# An antibody Fv against a Fic family toxin

A serine on one loop of the target drew contacts from both antibody chains in the starting model. That target was the toxin component of a Fic family toxin-antitoxin system from Actinacidiphila glaucinigra. All structures and binding outcomes here were computed predictions, not measurements.

Target sequence: MSNEQPDHLHLEVPWLLQLAEQITGDPQANDFGPLFAAVSRHSAVAMGRDVYGSLWLKAGALLETLSRLRTLEHSNRQFALMAAIAFLQVNGHSVNFPPKEAAILVRDVAEGDKSVVDAARALRDWAAT

Starting Fv: VH: QVQLQQSGAELVRPGTSVKISCKASGYPVSRLVIGWVKQRPGHGLEWIGDISMKDGKTNYNEKFKGKATLTADTSSSTAYMQLSSLTSEDSAVYFCATLLLFERYWGQGTTLTVSS VL: DIQMTQSSSSFSVSLGDRTTITCKASEDIYNFVAWFQQKPGNAPRLLISGVSKLRTGVPSRFSGSGSGKDYTLSITSLQTEDVATYYCQQVLTTPYTFGGGTKLEIK

The two are predicted to dock like this:
Amino acid sequence: MSNEQPDHLHLEVPWLLQLAEQITGDPQANDFGPLFAAVSRHSAVAMGRDVYGSLWLKAGALLETLSRLRTLEHSNRQFALMAAIAFLQVNGHSVNFPPKEAAILVRDVAEGDKSVVDAARALRDWAAT
Amino acid sequence: QVQLQQSGAELVRPGTSVKISCKASGYPVSRLVIGWVKQRPGHGLEWIGDISMKDGKTNYNEKFKGKATLTADTSSSTAYMQLSSLTSEDSAVYFCATLLLFERYWGQGTTLTVSS
Amino acid sequence: DIQMTQSSSSFSVSLGDRTTITCKASEDIYNFVAWFQQKPGNAPRLLISGVSKLRTGVPSRFSGSGSGKDYTLSITSLQTEDVATYYCQQVLTTPYTFGGGTKLEIK
């Protein structure tokens, strides 16, 4: 895990697998592809700039990728939420939201009703309060 | 690997204020959230509030709004908690702790005694 | 705010026996729970992060389980050094509230 990055600490595949172990029943990871996609997406650089230019957009990208693509045998939406929240926490943010609203956000993102930008906005607002 | 070093014990009069410090090392301070916890003798742990060392944003347990004020000095890697209008109910051990999902590091505790 | 309730404030248990400490959240916390051990005069010690991940140096006789609102810390083959107070904490949303604590004593 890189802790020398000047802007943000990005997640890596082994870290996400460790996070998945926290899910009840330790569901088997059936497809590692979404883990690599989530890592590559949230840390992506193009033209010398972050594709996702804020911590919040990066968290939204993690949430969207992991909630829409099936990594684990079950509980992928919970995994996506855990990854997004954990990413914010390791980057110095506590989050203040009702769990019911978090579940609704994840559902809406997973089903395509909310974008990465919508997720980022919600996550930022919850960290700000 | 994170180390939290708190300021020493305090003996103070009712009605005054006190400021307890918590210095962090061993982790990039801009990535820390520092929480503060109260423990009265014979009582459980109470979360007072937390502060982002990156931007100074705070969240308080409603019970402690008006009593506790959290601040941070990123340049010295130090978080502070000020307790105001002290009464005997504020006599307790106060801890600082990191908020990390897989790891939790605690300061050694600061004993506050409020006595006439 | 999410309330964390530990139903028992204390247990008296024989050496070598199994004991179970339960913690109930007022809302689903999606396995964002931590368990701490605290002995008098010391800061709390993290035993389990998340539902079941034992921290380095924590004996394998400790285990955790649960989901949703209901979480459990179990100790098998209780030993004298396990005499302490145990707390759960939800780490989903600030304020990151603790349960009331469960004091474990040896008969």

Numbering is sequential along each chain, and residues without a heavy-chain or light-chain label belong to the target. The serine, Ser94, formed hydrogen bonds with heavy-chain Asp50 and heavy-chain Asn59. Helices carrying Gln22 and Met82 extended the site.

## Around the Ser94 loop and the Gln22 helix

Trial 1 combined heavy-chain Val33→Glu with light-chain Thr94→Leu. The valine had rested against Gly92 and His93, while the threonine touched Ser94 and Asn96 and shared a backbone hydrogen bond with Val95. The variant was far inferior by the score to its parent, the starting design. It could not be placed reliably on the target, so no contacts explained the loss, and neither mutation could be singled out.

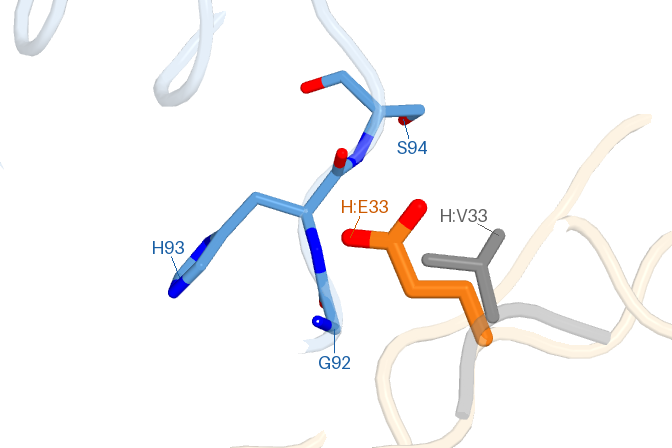
Heavy-chain Val33→Glu laid onto the parent's pose, with the old side chain gray, the new one orange, and target Gly92, His93 and Ser94 blue. In every panel, a dashed line is a polar contact in that particular model; the text follows the consensus of the predictions, so the two can differ.

In trial 2, heavy-chain Phe102→Ile replaced a CDR-H3 ring that lay against Trp15, Gln18, Leu19 and Gln22. A weaker binder than the parent was expected. Isoleucine reached only Gln18, and contacts shifted elsewhere. The smaller, branched side chain probably could not span the helix face as the ring had.

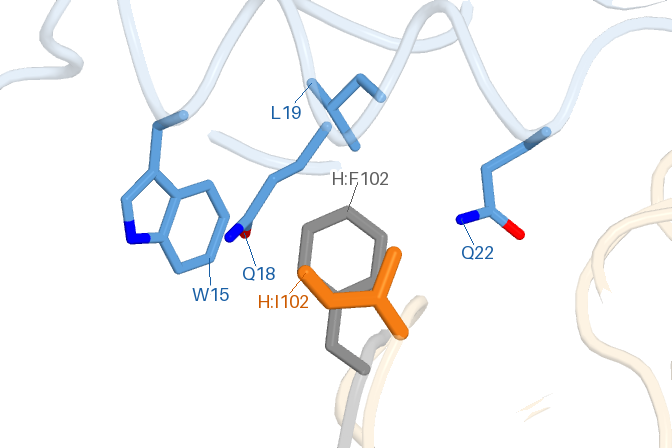
Heavy-chain Phe102→Ile with target Trp15, Gln18, Leu19 and Gln22.

## The Pro99 patch and the Leu9 edge

Trial 3 paired light-chain Glu27→Tyr with light-chain Tyr30→Arg. Both original residues touched Pro99, and the tyrosine also met Leu81 and hydrogen-bonded to the Pro99 backbone. By the score, the pair was greatly inferior to the parent. No dependable pose emerged, which left the cause unresolved.

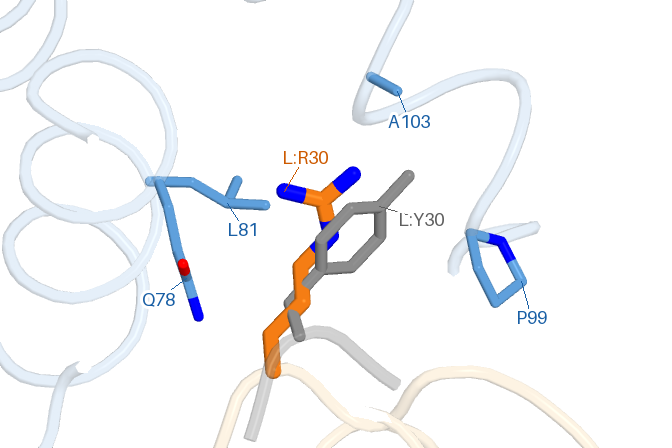
Light-chain Tyr30→Arg with target Gln78, Leu81, Pro99 and Ala103.

Trial 4 changed the same tyrosine through light-chain Tyr30→Leu, alongside heavy-chain Pro28→Ile, where the proline had no consistent target contact. This variant was superior by the score and became the parent. The isoleucine met Leu9, while the leucine lay against Ala103 and bonded to Gln78 through its own backbone. New hydrophobic packing at either site may have helped, but the two contributions were not separated.

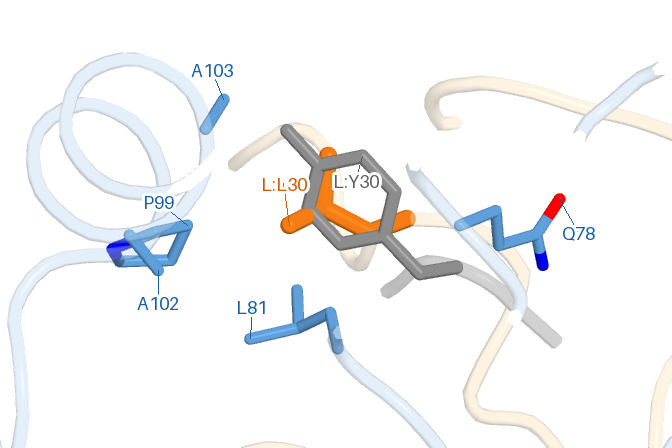
Light-chain Tyr30→Leu with target Gln78, Leu81, Pro99, Ala102 and Ala103.

## Ser94 and the surrounding contacts

Trial 5 introduced heavy-chain Asp50→Gln and light-chain Tyr96→Asp. The original aspartate hydrogen-bonded to Ser94, and the tyrosine leaned on that serine while bonding to the Val95 backbone. The result was expected to be a much weaker binder. The glutamine only grazed Gly92, the new aspartate held no steady contact, and heavy-chain Asn59 lost its bond to Ser94. Together, the mutations appeared to dismantle the network around the serine.

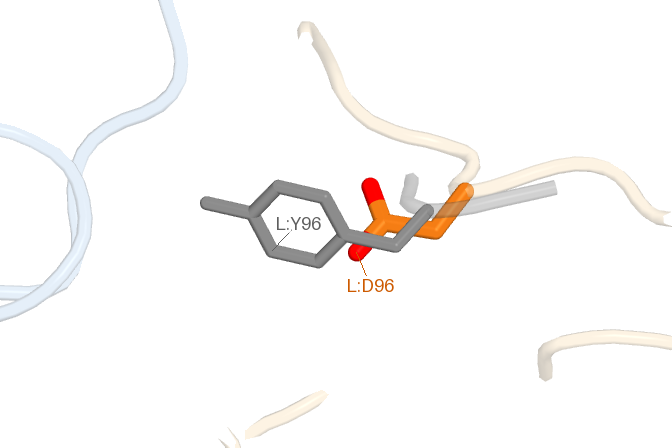
Light-chain Tyr96→Asp, with the parent laid onto the new pose and no target residue near enough to draw.

Trial 6 joined heavy-chain Val33→Arg, at the contact with Gly92 and His93, to heavy-chain Phe102→Leu, at the ring covering the Gln22 helix. The combination proved inferior by the score. Arginine touched Gly92, His93 and Ser94 and bonded to the Gly92 backbone, while heavy-chain Ser52 lost its own bond there. Leucine retained only Trp15. Reduced helix coverage, crowding at the loop, or both could have been responsible.

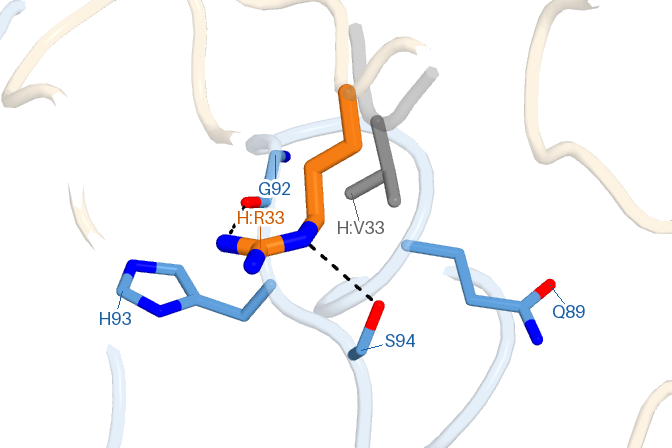
Heavy-chain Val33→Arg with target Gln89, Gly92, His93 and Ser94.

## The margins near Ala103, Asn91 and Glu21

In trial 7, light-chain Leu30→Asn altered the residue that touched Ala103 and bonded to Gln78. The variant was expected to bind more weakly than the parent. Asparagine kept the bond, which came from the binder's backbone, but lost Ala103. Since the two side chains are similar in size, the comparison suggested a preference for nonpolar surface here.

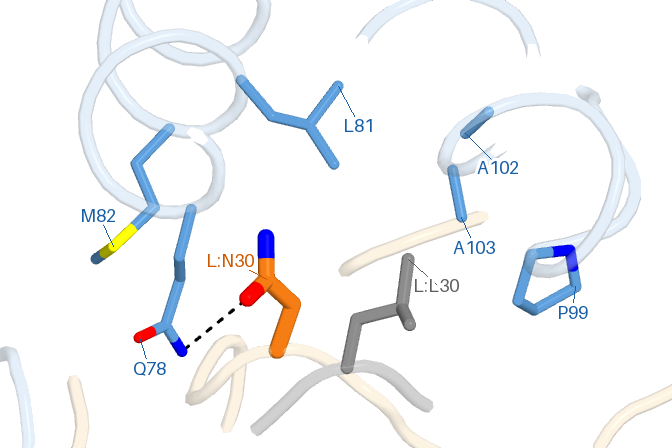
Light-chain Leu30→Asn with target Gln78, Leu81, Met82, Pro99, Ala102 and Ala103.

Trial 8 made heavy-chain Lys54→Tyr, where lysine had only brushed His8, Asn91 and His93. A stronger binder was predicted, and the mutation was carried forward. Tyrosine itself merely skimmed Asn91, Gly92 and His93, but heavy-chain Leu101 gained packing against Met82 and Ile85 as other contacts came and went. The benefit may have been indirect, since local contacts did not explain it.

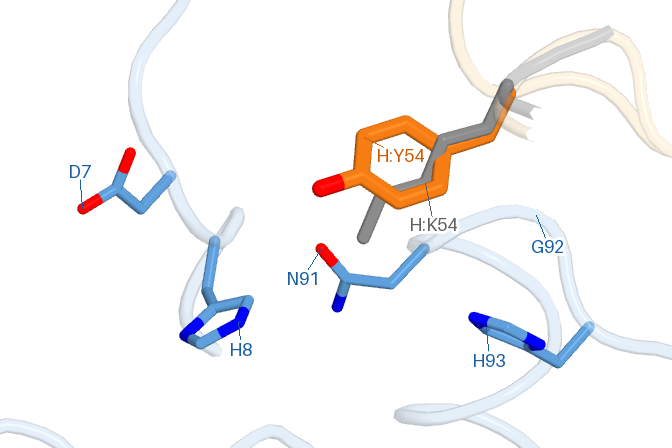
Heavy-chain Lys54→Tyr with target Asp7, His8, Asn91, Gly92 and His93.

In trial 9, light-chain Lys53→His replaced a residue that lay along Glu21 and Gln22 and formed a salt bridge with the glutamate. Superior by the score, this design became the parent. Histidine preserved the packing and hydrogen-bonded to the Glu21 backbone, while heavy-chain Leu99 regained a contact with Gln89. Exposed salt bridges often contribute little because water competes for both charges, which may explain why the exchange was favorable.

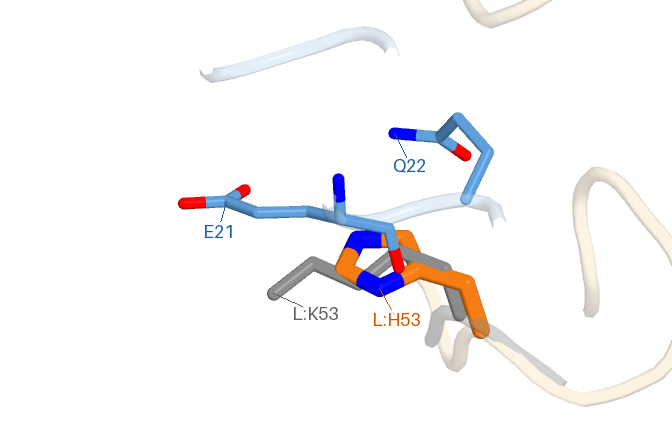
Light-chain Lys53→His with target Glu21 and Gln22.

Trial 10 tested the reversion heavy-chain Tyr54→Lys, at a ring now in glancing contact with Asp7, Asn91 and Gly92. It was inferior to the parent by the score. Lysine also made only faint contacts, although light-chain hydrogen bonds to Val95 returned. The preference for tyrosine thus held in both backgrounds, still without a clear structural cause.

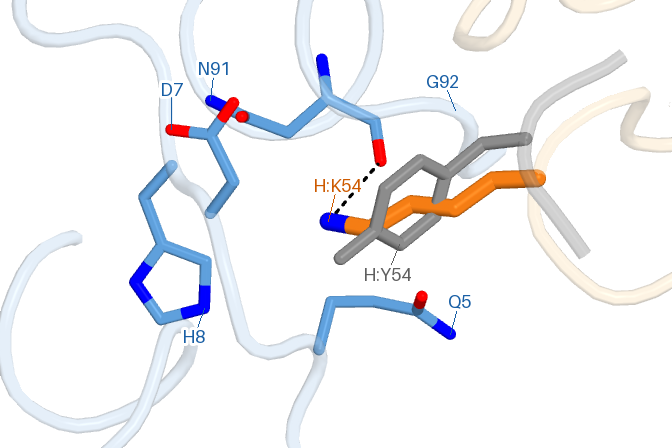
Heavy-chain Tyr54→Lys with target Gln5, Asp7, His8, Asn91 and Gly92.

## The heavy chain against the target's loops

Trial 11 examined heavy-chain Val33→Arg alone, again replacing the valine beside Gly92 and His93. A far weaker binder was expected. Arginine packed along the loop and bonded to Ser94 and the Gly92 backbone, but heavy-chain Leu99 lost Gln89 and Ser94, and heavy-chain Lys57 lost its bond to the Ala127 backbone. The long, charged side chain probably made its contacts at its neighbors' expense.

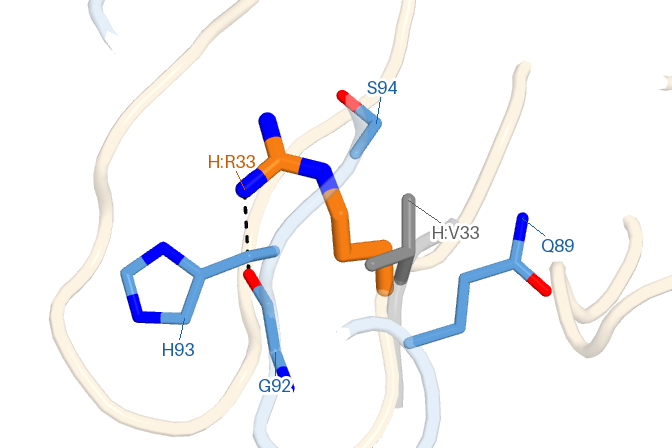
Heavy-chain Val33→Arg beside target Gln89, Gly92, His93 and Ser94.

With heavy-chain Asn59→Val, trial 12 changed a hydrogen-bond partner of Ser94. The score placed the variant far below the parent. Valine, whose side chain cannot hydrogen-bond, scarcely reached Ser94 and Thr129, and heavy-chain Leu101 came away from Met82 and Ile85. The bond to the serine likely helped seat the wider interface.

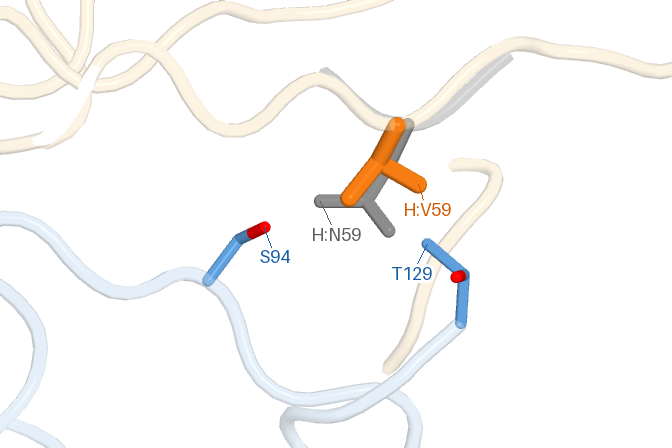
Heavy-chain Asn59→Val with target Ser94 and Thr129.

Trial 13 made heavy-chain Arg31→Gly. The arginine side chain had bonded to the backbone of Pro6 and Asp7, and its main chain to that of Gly92. This design was expected to be a much weaker binder. Glycine kept only the Gly92 bond, and packing was lost elsewhere, including that of heavy-chain Ile28 on Leu9. Arginine seemed to tether the target's N-terminal segment, and glycine may also have loosened CDR-H1.

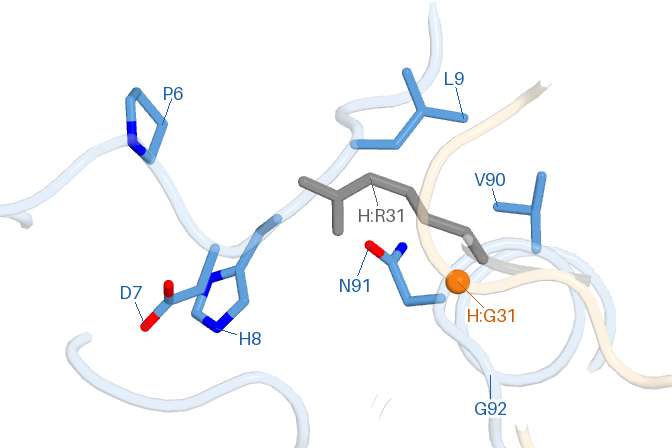
Heavy-chain Arg31→Gly with target residues including Pro6, Asp7, Leu9 and Gly92.

## The Met82 helix

In trial 14, light-chain Phe32→Trp enlarged a ring that sat against Leu81, Met82 and Ile85. The variant was far inferior by the score. Tryptophan exchanged Leu81 for Ala86, while heavy-chain Leu101 lost Met82 and Ile85 and heavy-chain Leu99 lost Gln89. The bulkier indole plausibly displaced CDR-H3 from a surface that both chains shared.

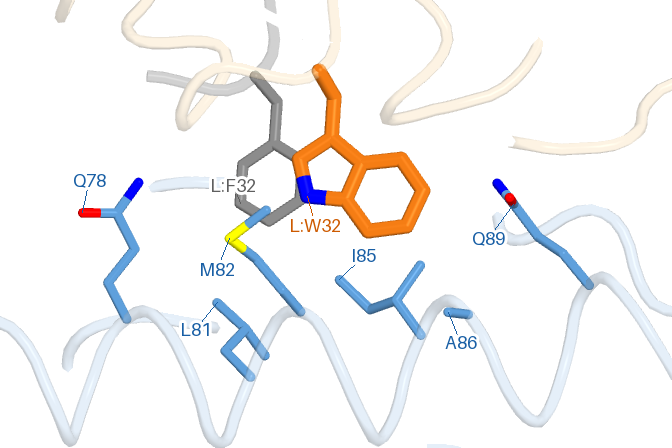
Light-chain Phe32→Trp with target Gln78, Leu81, Met82, Ile85, Ala86 and Gln89.

## The interface as a whole

The best design came from trial 9 and carried heavy-chain Pro28→Ile, heavy-chain Lys54→Tyr, light-chain Tyr30→Leu and light-chain Lys53→His. It was far superior to the start by the score, and its interface was predicted with confidence.

Final Fv: VH: QVQLQQSGAELVRPGTSVKISCKASGYIVSRLVIGWVKQRPGHGLEWIGDISMYDGKTNYNEKFKGKATLTADTSSSTAYMQLSSLTSEDSAVYFCATLLLFERYWGQGTTLTVSS VL: DIQMTQSSSSFSVSLGDRTTITCKASEDILNFVAWFQQKPGNAPRLLISGVSHLRTGVPSRFSGSGSGKDYTLSITSLQTEDVATYYCQQVLTTPYTFGGGTKLEIK

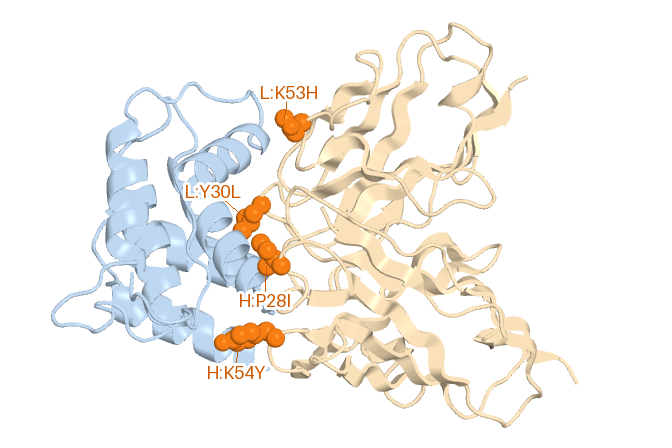
The final complex, with the target pale blue, the binder pale orange, and side chains that differ from the start as orange spheres.

At the Ser94 loop, the predictions favored short polar partners and compact packing, as supplied by heavy-chain Asn59 and heavy-chain Val33. Heavy-chain Asp50 and light-chain Tyr96 completed that network, though they were tested only together, and heavy-chain Arg31 provided the reach to bond to Pro6 and Asp7. On the helices, phenylalanine was preferred at heavy-chain position 102 and light-chain position 32. The margins favored nonpolar light-chain Leu30 and the rings of light-chain His53 and heavy-chain Tyr54. Heavy-chain Ile28 added a hydrophobic contact whose separate value remained untested.

The predictions argued against long, charged residues at heavy-chain position 33, removal of the hydrogen-bonding side chains at heavy-chain positions 31 and 59, a smaller aliphatic residue at heavy-chain position 102, and a larger ring at light-chain position 32.